Interviewer: How does a binder grip a surface where greasy side chains lie among hydroxyls, charges and exposed backbone, much of it in loops? That is the problem at this site on a CBS domain-containing protein from a Chloroflexota bacterium.

The target sequence is MPLLVRDVMTIGVPVCRDSETCGEVLARLQSEGARGEVVVALDEDGMACGWMSRERIAEADSTRAIGEMMEEDIPTVSPSIPAEAAAQLMRDRGVDHLFLMHDWPGEPRPSAVISLKDIEKRLEGSHADHS

The starting minibinder, of 80 residues, is PRRRYRLPLPEPTPEQIAELRRIAETSRHPALRRIARLYLEYAEDGSVELDEEEADKSENGLFGLAAALEGRVDWEFFRQ

Structure prediction before any mutation:
């Protein structure tokens, strides 16, 4: 049985307003520890409008708004896709995270996220089984 | 065809079960009522029965509701 996205993903994605500064958001993500590896930005209407990794937020000018720095394309994946296929999709698209989105009721909202690092770690354990 | 899925959903607390029941009974959104009932089935059985053709959509809804119960998304939406 292949490892699936749902087996590797993290349920729940922190959100912020696109008008918040990178400094403000970074402080909040750091206080969440490992859970705060990404954020999804919401616009004034509460609609998901982009995302940004904690790593990139930490590198950004702390006074810049998330909306100025974020990735506006929120790439998505099905929970039933093999994790290795999701990793390849990420490599092909040049992204290191994919999101699971629900649309009940109405507009899509982030429900979970999967990272390339987490997939590679799980697959490395499988391929390099010598412990 | 319908199958049973063991999903990586957090085990709800008694307070969260009560909230799931409220959502299942009173939410104005039929899809959210259905997803809450599925989560309650998971809480009771350790798995849920889903139509294979709708499984991805149902799973995404369940993961979204799980995130809302943990306070990681806008809870106000789910209270309607």
């Amino acid at each position: 049985m292949p490892l699936l996205v749902r087996d590797v993903m993290t349920i729940g994605v922190p959100v912020c307003r696109d008008s918040e500064t990178c400094g403000e958001v970074l402080a909040r993500l750091q206080s969440e520890g490992a859970r705060g590896e990404v954020v999804v930005a919401l616009d004034e209407d509460g609609m998901a409008c982009g995302w940004m990794s904690r790593e990139r937020i930490a590198e950004a000018d702390s006074t810049r708004a998330i909306g100025e720095m974020m990735e506006e394309d929120i790439p998505t994946v099905s929970p039933s896709i093999p994790a290795e296929a999701a990793a390849q999709l990420m490599r092909d698209r040049g992204v290191d995270h994919l999101f699971l989105m629900h649309d009940w009721p109405g507009e899509p909202r982030p429900s979970a996220v999967i990272s390339l690092k987490d997939i590679e770690k799980r697959l490395e354990g499988s391929h390099a089984d010598h412990s | 065809p319908r199958r049973r899925y063991r999903l990586p959903l957090p085990e709800p607390t008694p307070e969260q079960i009560a909230e799931l029941r409220r959502i299942a009974e009173t939410s104005r959104h039929p899809a959210l009522r259905r997803i809450a009932r599925l989560y309650l089935e998971y809480a009771e059985d350790g798995s849920v029965e889903l139509d294979e053709e709708e499984a991805d959509k149902s799973e995404n809804g369940l993961f979204g509701l799980a995130a809302a119960l943990e306070g990681r998304v806008d809870w106000e939406f789910f209270r309607q």

Designer: It has to cover nonpolar surface without leaving buried polar groups unpaired. Every structure and outcome here is computed, with no experiment to confirm it. Each round changes the best binder so far, the parent sequence, and is compared with it. Residues are the binder's unless we call them the target's.

Interviewer: Take F78L, in helix 4, where Phe78 grazes target His102. Is it predicted to strengthen or weaken binding?

Designer: Neither; predicted binding stays about the same, and the parent sequence stands. Leu78 finds no lasting partner, which suggests the ring contributes little here.

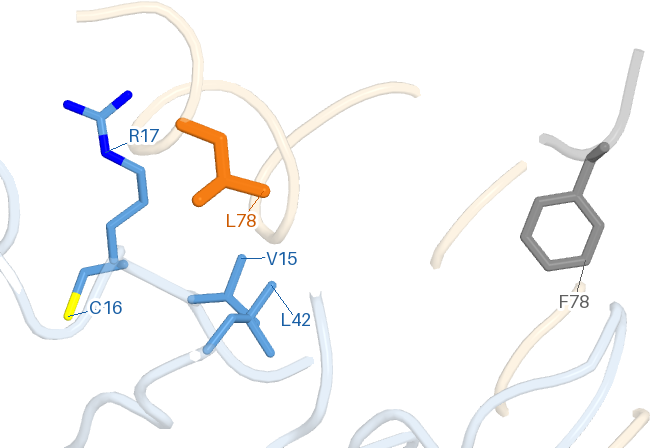
F78L near target Val15, Cys16, Arg17 and Leu42, with the old binder laid onto the new pose, the old side chain gray, the new orange and target residues blue. The close-ups each come from a single predicted structure, whose polar contacts are dashed; a bond that most other predictions lack is treated as absent in the text.

Interviewer: Phe63, in helix 3, rests against target Met9, Ile11, Pro79 and Leu100. True or false: F63Y would outperform the parent sequence.

Designer: True, it is predicted to, and it is carried forward. Tyr63 keeps target Met9, Ile11 and Leu100 and trades target Pro79 for Ser111, to which binder Asn60 gains a backbone hydrogen bond. Tyrosine probably preserves the greasy packing while offering a hydroxyl to the patch's polar edge.

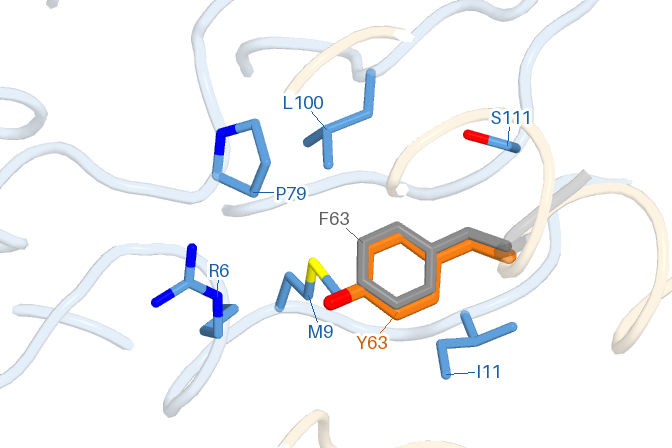
F63Y among target Met9, Ile11, Pro79, Leu100 and Ser111.

Interviewer: Leu7 touches target Arg6, Ala31 touches target Trp104, and Val73 grazes target Val13 and Pro110. Asn60 lies along target Leu100 to His102, hydrogen bonding with target Met101 and Ser111. Rate L7F/A31E/N60D/V73D: helps, hurts or neutral?

Designer: It hurts predicted binding greatly. Asp73 reaches target Val15, but the other three barely engage, and position 60 loses its hydrogen bonds. Aspartate's side chain cannot donate one as asparagine's does, and its charge is costly to bury, though any of the changes could share the blame.

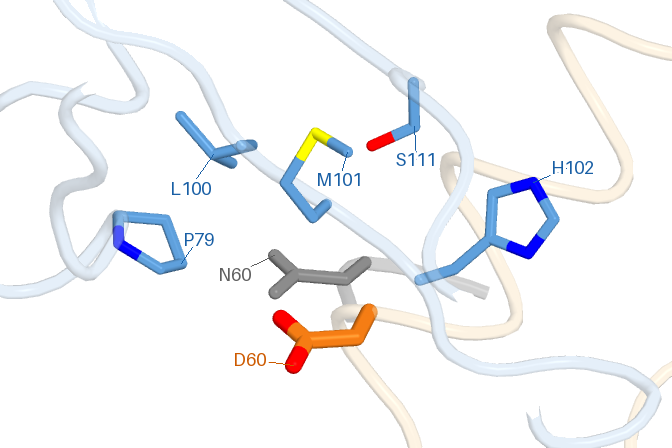
N60D beside target Pro79, Leu100, Met101, His102 and Ser111.

Interviewer: Tyr5, in strand 1, brushes target Arg6. What verdict would you give Y5Q?

Designer: Neutral; modelled binding is flat, so Tyr5 stays. Gln5 brushes the same arginine, and the position looks peripheral.

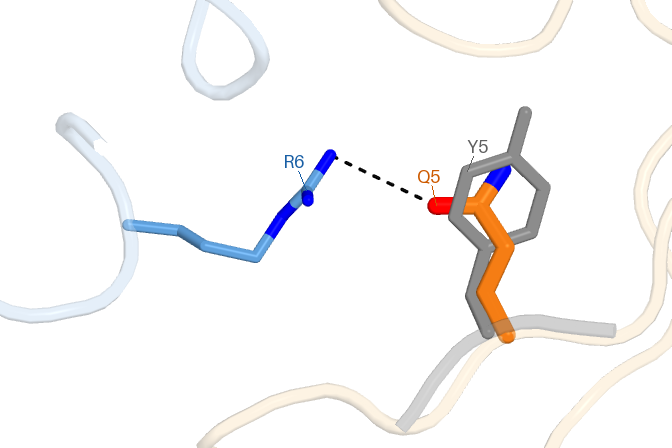
Y5Q beside target Arg6.

Interviewer: V73T alters the loop valine that skims target Val13 and Pro110. Is that a stronger binder than the parent sequence, or a weaker one?

Designer: Neither; it is expected to bind equivalently and is not kept. Thr73 has no stable contact, but there is apparently little to lose in this swap of similar shapes.

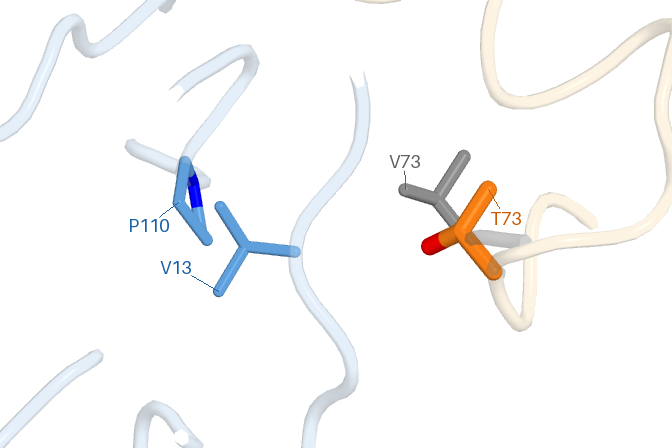
V73T near target Val13 and Pro110.

Interviewer: Consider L32M/D51E/N60I/F78Y. Leu32, in helix 2, and Phe78 now touch target Trp104; Asp51, in strand 2, has no steady partner; Asn60 lies along target Leu100 to His102. Does the set compromise recognition?

Designer: No, predicted recognition improves, and all four enter the parent sequence. Ile60 gives up the hydrogen bond to target Met101, but keeps the packing and the backbone bond to target Ser111, and adds target Pro79. Met32 stays on target Trp104, Tyr78 hydrogen bonds to target His102, and Glu51 remains free. Elsewhere, Gly64 gains a backbone bond to target Ser111, and Glu70 a salt bridge to target Arg35. Extra nonpolar burial at 60 is a plausible reason, but no change is isolated.

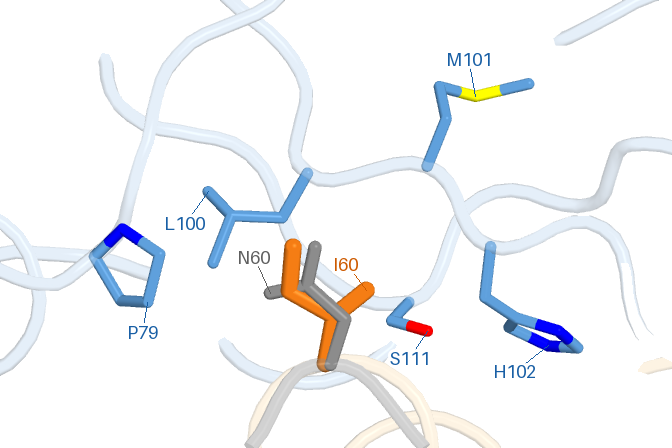
N60I against target Pro79, Leu100, Met101, His102 and Ser111.

Interviewer: Gly61, in helix 3, scarcely reaches target His102 and Trp104. Should G61V strengthen or weaken binding?

Designer: Neither, by prediction, so glycine remains. Val61 does settle against both residues, but added contact need not mean added affinity.

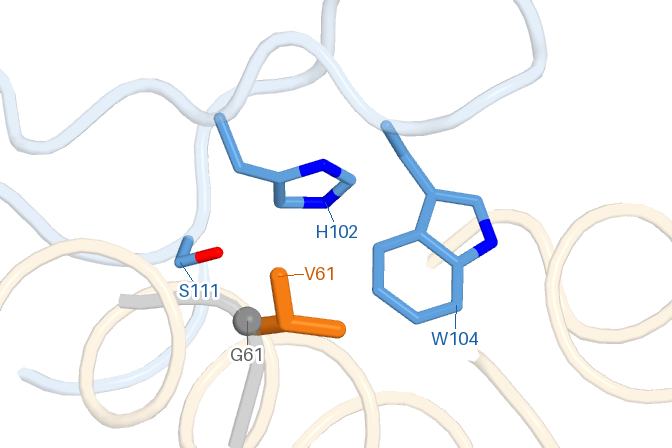
G61V near target His102, Trp104 and Ser111.

Interviewer: Tyr63 covers target Met9, Ile11 and Leu100. True or false: Y63D would beat the parent sequence.

Designer: False, it is predicted to fall far short, and the binder has no reliable placement. Phenylalanine and tyrosine both fit here, so a small charged group probably fails to cover this hydrophobic patch.

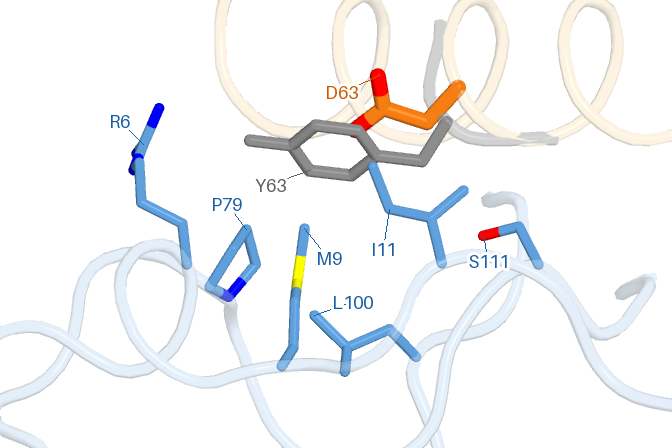
Y63D with target Met9, Ile11, Pro79 and Leu100.

Interviewer: Phe77, in helix 4, contacts target His102, Trp104, Pro105, Glu107 and Arg109. Does F77M help, hurt or do neither?

Designer: It computes as neutral, and Phe77 stays. Met77 only skims target Pro105 and Arg109. The contacts don't explain why losing so much packing costs so little.

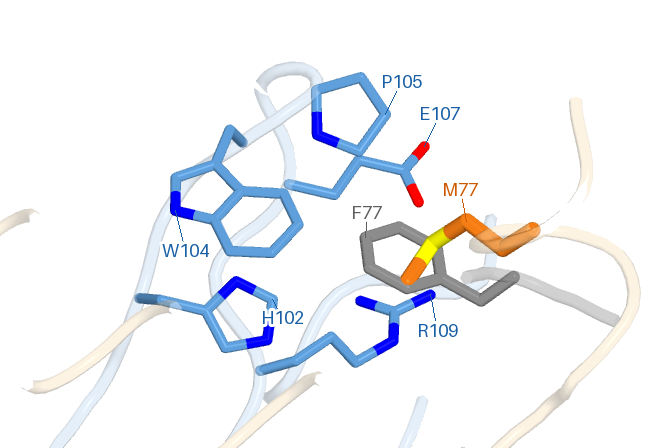
F77M beside target His102, Trp104, Pro105, Glu107 and Arg109.

Interviewer: Glu54, in helix 3, has no persistent contact with the target. Your verdict on E54D?

Designer: Favourable; predicted binding goes up, and Asp54 joins the parent sequence. It has no partner either, yet Lys57 now meets target His102, Ala67 target Ile11, and Asp74 target Val15, while His29 leaves target Pro105. The shorter side chain may adjust how the helix sits, but that is a guess.

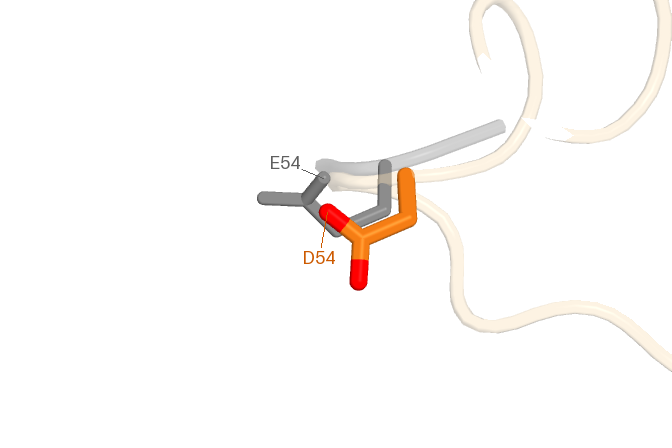
E54D, with no target residue close enough to draw.

Interviewer: In helix 3, Asp56 hydrogen bonds to target Ser78 and Ser80, Lys57 has a backbone bond with target His102, Glu59 forms a salt bridge with target Arg6, and Gly61 grazes target His102, Trp104 and Ser111. Is D56Q/K57R/E59N/G61W a stronger binder or a weaker one?

Designer: A far weaker one in the prediction, with no trustworthy bound arrangement. Removing both carboxylates may undo polar anchoring, and tryptophan may crowd the space beside glycine. These effects can't be separated.

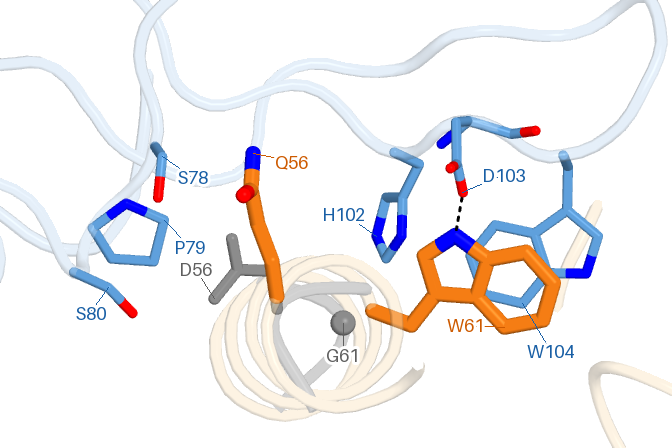
G61W and D56Q with target Ser78, Pro79, Ser80, His102 and Trp104.

Interviewer: Met32 touches target Trp104, Lys57 target His102, Glu59 target Arg6, and Ile60 target Pro79 and Leu100 to His102. Does M32A/K57D/E59I/I60L compromise recognition?

Designer: Yes, modelled recognition is severely compromised, leaving no dependable contacts to read. The set shrinks a packing residue, reverses a charge, removes a salt bridge partner and shifts a side-chain branch; any of these might matter.

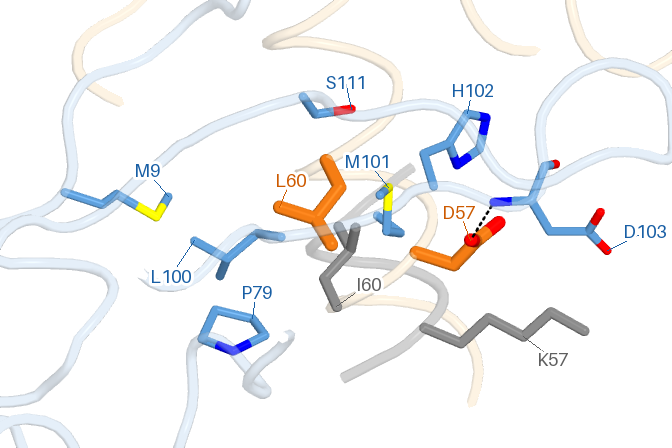
I60L and K57D with target Pro79, Leu100, Met101 and His102.

Interviewer: Asp56 leans on target Pro79 while bonding to target Ser78 and Ser80. Would D56Y strengthen or weaken binding?

Designer: It is predicted to weaken it sharply. Tyr56 lies against target Ser78 and Pro79, but the serine hydrogen bonds vanish. Either their loss or the ring's bulk could be responsible.

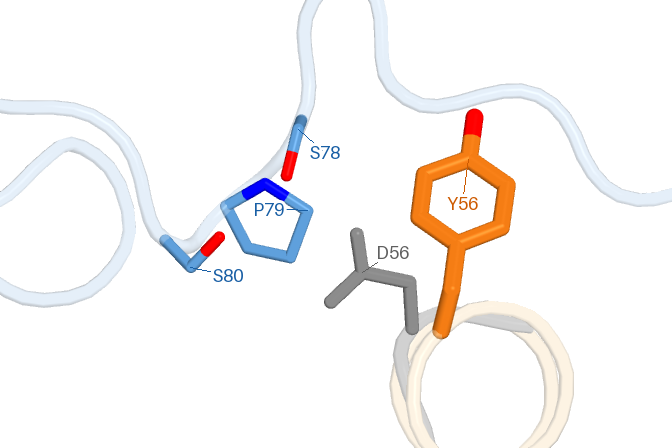
D56Y at target Ser78, Pro79 and Ser80.

Interviewer: D56L replaces that same serine-bonded aspartate. True or false: it would outperform the parent sequence.

Designer: False, it is expected to underperform badly. Leu56 also touches target Ser78 and Pro79 without hydrogen bonding. Leucine is much closer to aspartate in size, so the two rounds point to lost polar pairing more than bulk.

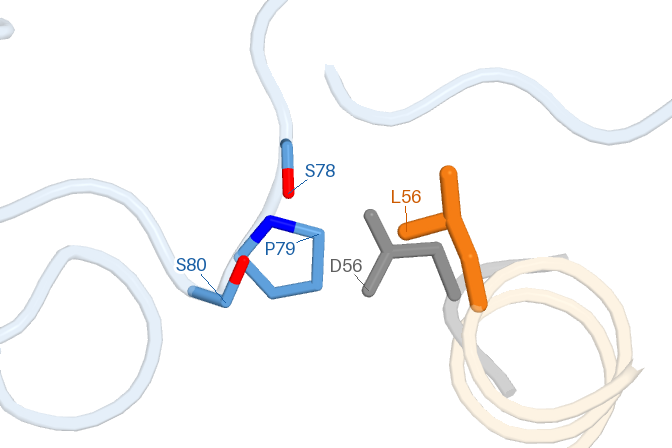
D56L at target Ser78, Pro79 and Ser80.

Interviewer: The loop residue Pro8 and Glu59 meet target Arg6, Glu70 pairs with target Arg35, and Phe77 touches target Trp104, Glu107 and Arg109. How do you rate P8L/E59I/E70H/F77I?

Designer: It hurts predicted binding heavily, and no convincing complex emerges. Losing the acidic partners of both target arginines is a plausible cause, although the other changes may contribute.

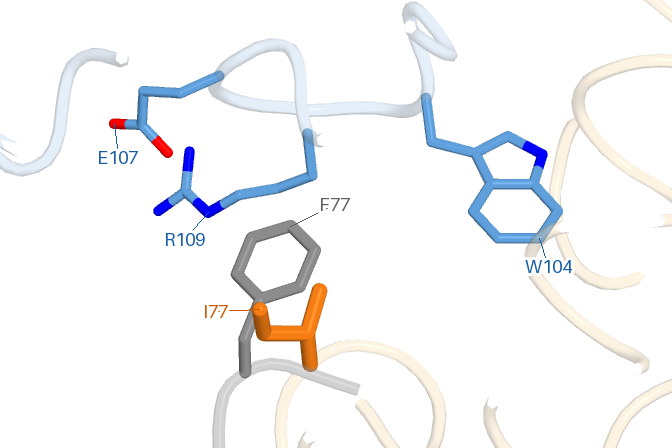
F77I with target Trp104, Glu107 and Arg109.

Interviewer: Val73 now rests on target Pro14. What is the verdict on V73R?

Designer: Unfavourable; computed binding goes down. Arg73 holds no steady contact, Lys57 lets go of target His102, and Ala67 of target Ile11. Threonine is tolerated in an earlier parent sequence without a contact, so arginine's length or charge may be the trouble.

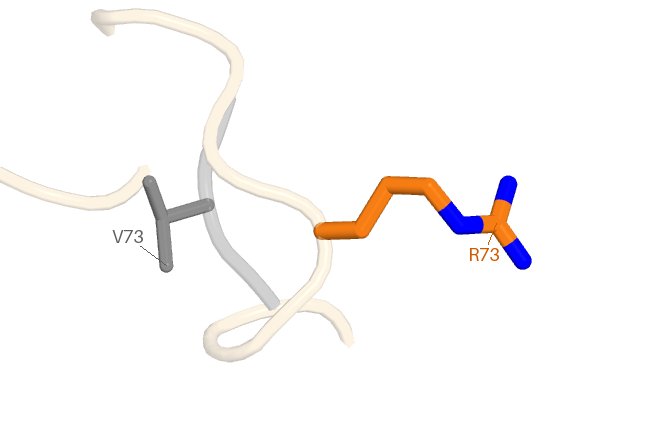
V73R, with the old binder laid onto the new pose and no target residue near enough to draw.

Interviewer: Met32 and Ile35, in helix 2, both touch target Trp104. Ile60 covers target Pro79 and Leu100 to His102, while Gly61 hardly engages. Does M32T/I35A/I60F/G61V make a stronger binder or a weaker one?

Designer: A much weaker one, as modelled, and the binder shifts. Thr32 and Ala35 are off target Trp104, though Val61 reaches it. Phe60 adds target Ser78 but loses the backbone bond to target Ser111. Trimming one helix while enlarging the other may upset the fit.

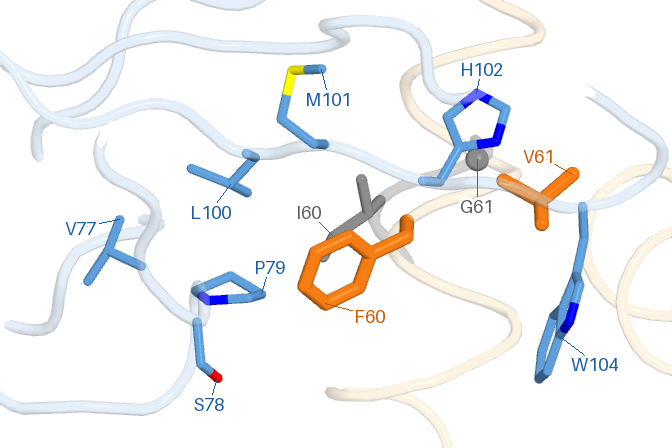
I60F and G61V among target Ser78, Pro79, Leu100, His102 and Trp104.

Interviewer: I35F changes just the isoleucine against target Trp104. Does it compromise recognition?

Designer: Yes, predicted recognition suffers. Phe35 still meets the tryptophan, but Lys57 loses target His102 and Asp74 loses target Val15. The larger ring may nudge the rest of the interface out of register.

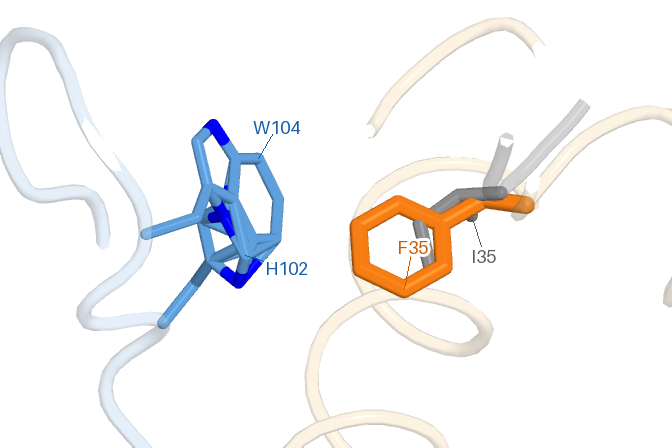
I35F beside target His102 and Trp104.

Interviewer: And I35A, at that same contact with target Trp104: is it predicted to strengthen or weaken binding?

Designer: Predicted to weaken it. Ala35 keeps the contact, yet Lys57 again loses target His102, and Ala67 leaves target Ile11. With larger and smaller replacements both worse, isoleucine seems to provide suitable spacing.

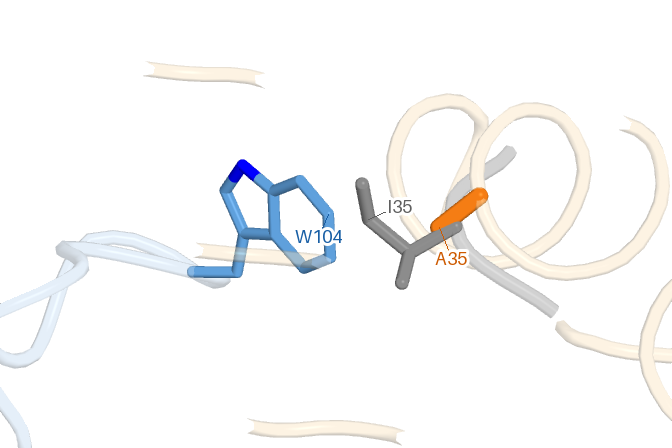
I35A beside target Trp104.

Interviewer: Which design comes out best overall?

Designer: The one carrying L32M/D51E/E54D/N60I/F63Y/F78Y. It is predicted to bind far better than the start, with a confidently modelled interface.

Its sequence is PRRRYRLPLPEPTPEQIAELRRIAETSRHPAMRRIARLYLEYAEDGSVELEEEDADKSEIGLYGLAAALEGRVDWEFYRQ

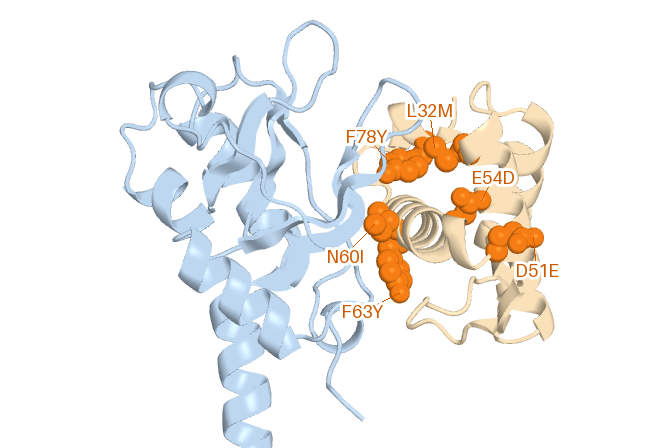
The whole final complex, with the target pale blue, the binder pale orange and side chains that differ from the start as orange spheres.

Interviewer: So what does this target want from a binder?

Designer: The predictions favour an interface carried by helix 3. Position 56 wants aspartate to accept hydrogen bonds from target Ser78 and Ser80. Position 63 wants an aromatic ring, preferably tyrosine, over target Met9 and Ile11. Aspartate is preferred to glutamate at 54, apparently indirectly. Ile60 against the target strand, and Glu59 and Glu70 facing target Arg6 and Arg35, belong to the favoured arrangement too, though their evidence comes only from combined changes. Alongside, helix 2 meets target Trp104 with nonpolar side chains, including Met32 and a medium-sized Ile35.

Positions 5, 61, 77 and 78 each tolerate a substitution without predicted gain. The predictions argue against leucine or tyrosine at 56, aspartate at 63, arginine at 73, a much larger or smaller residue at 35, and combined changes that strip away the acids facing the target's arginines.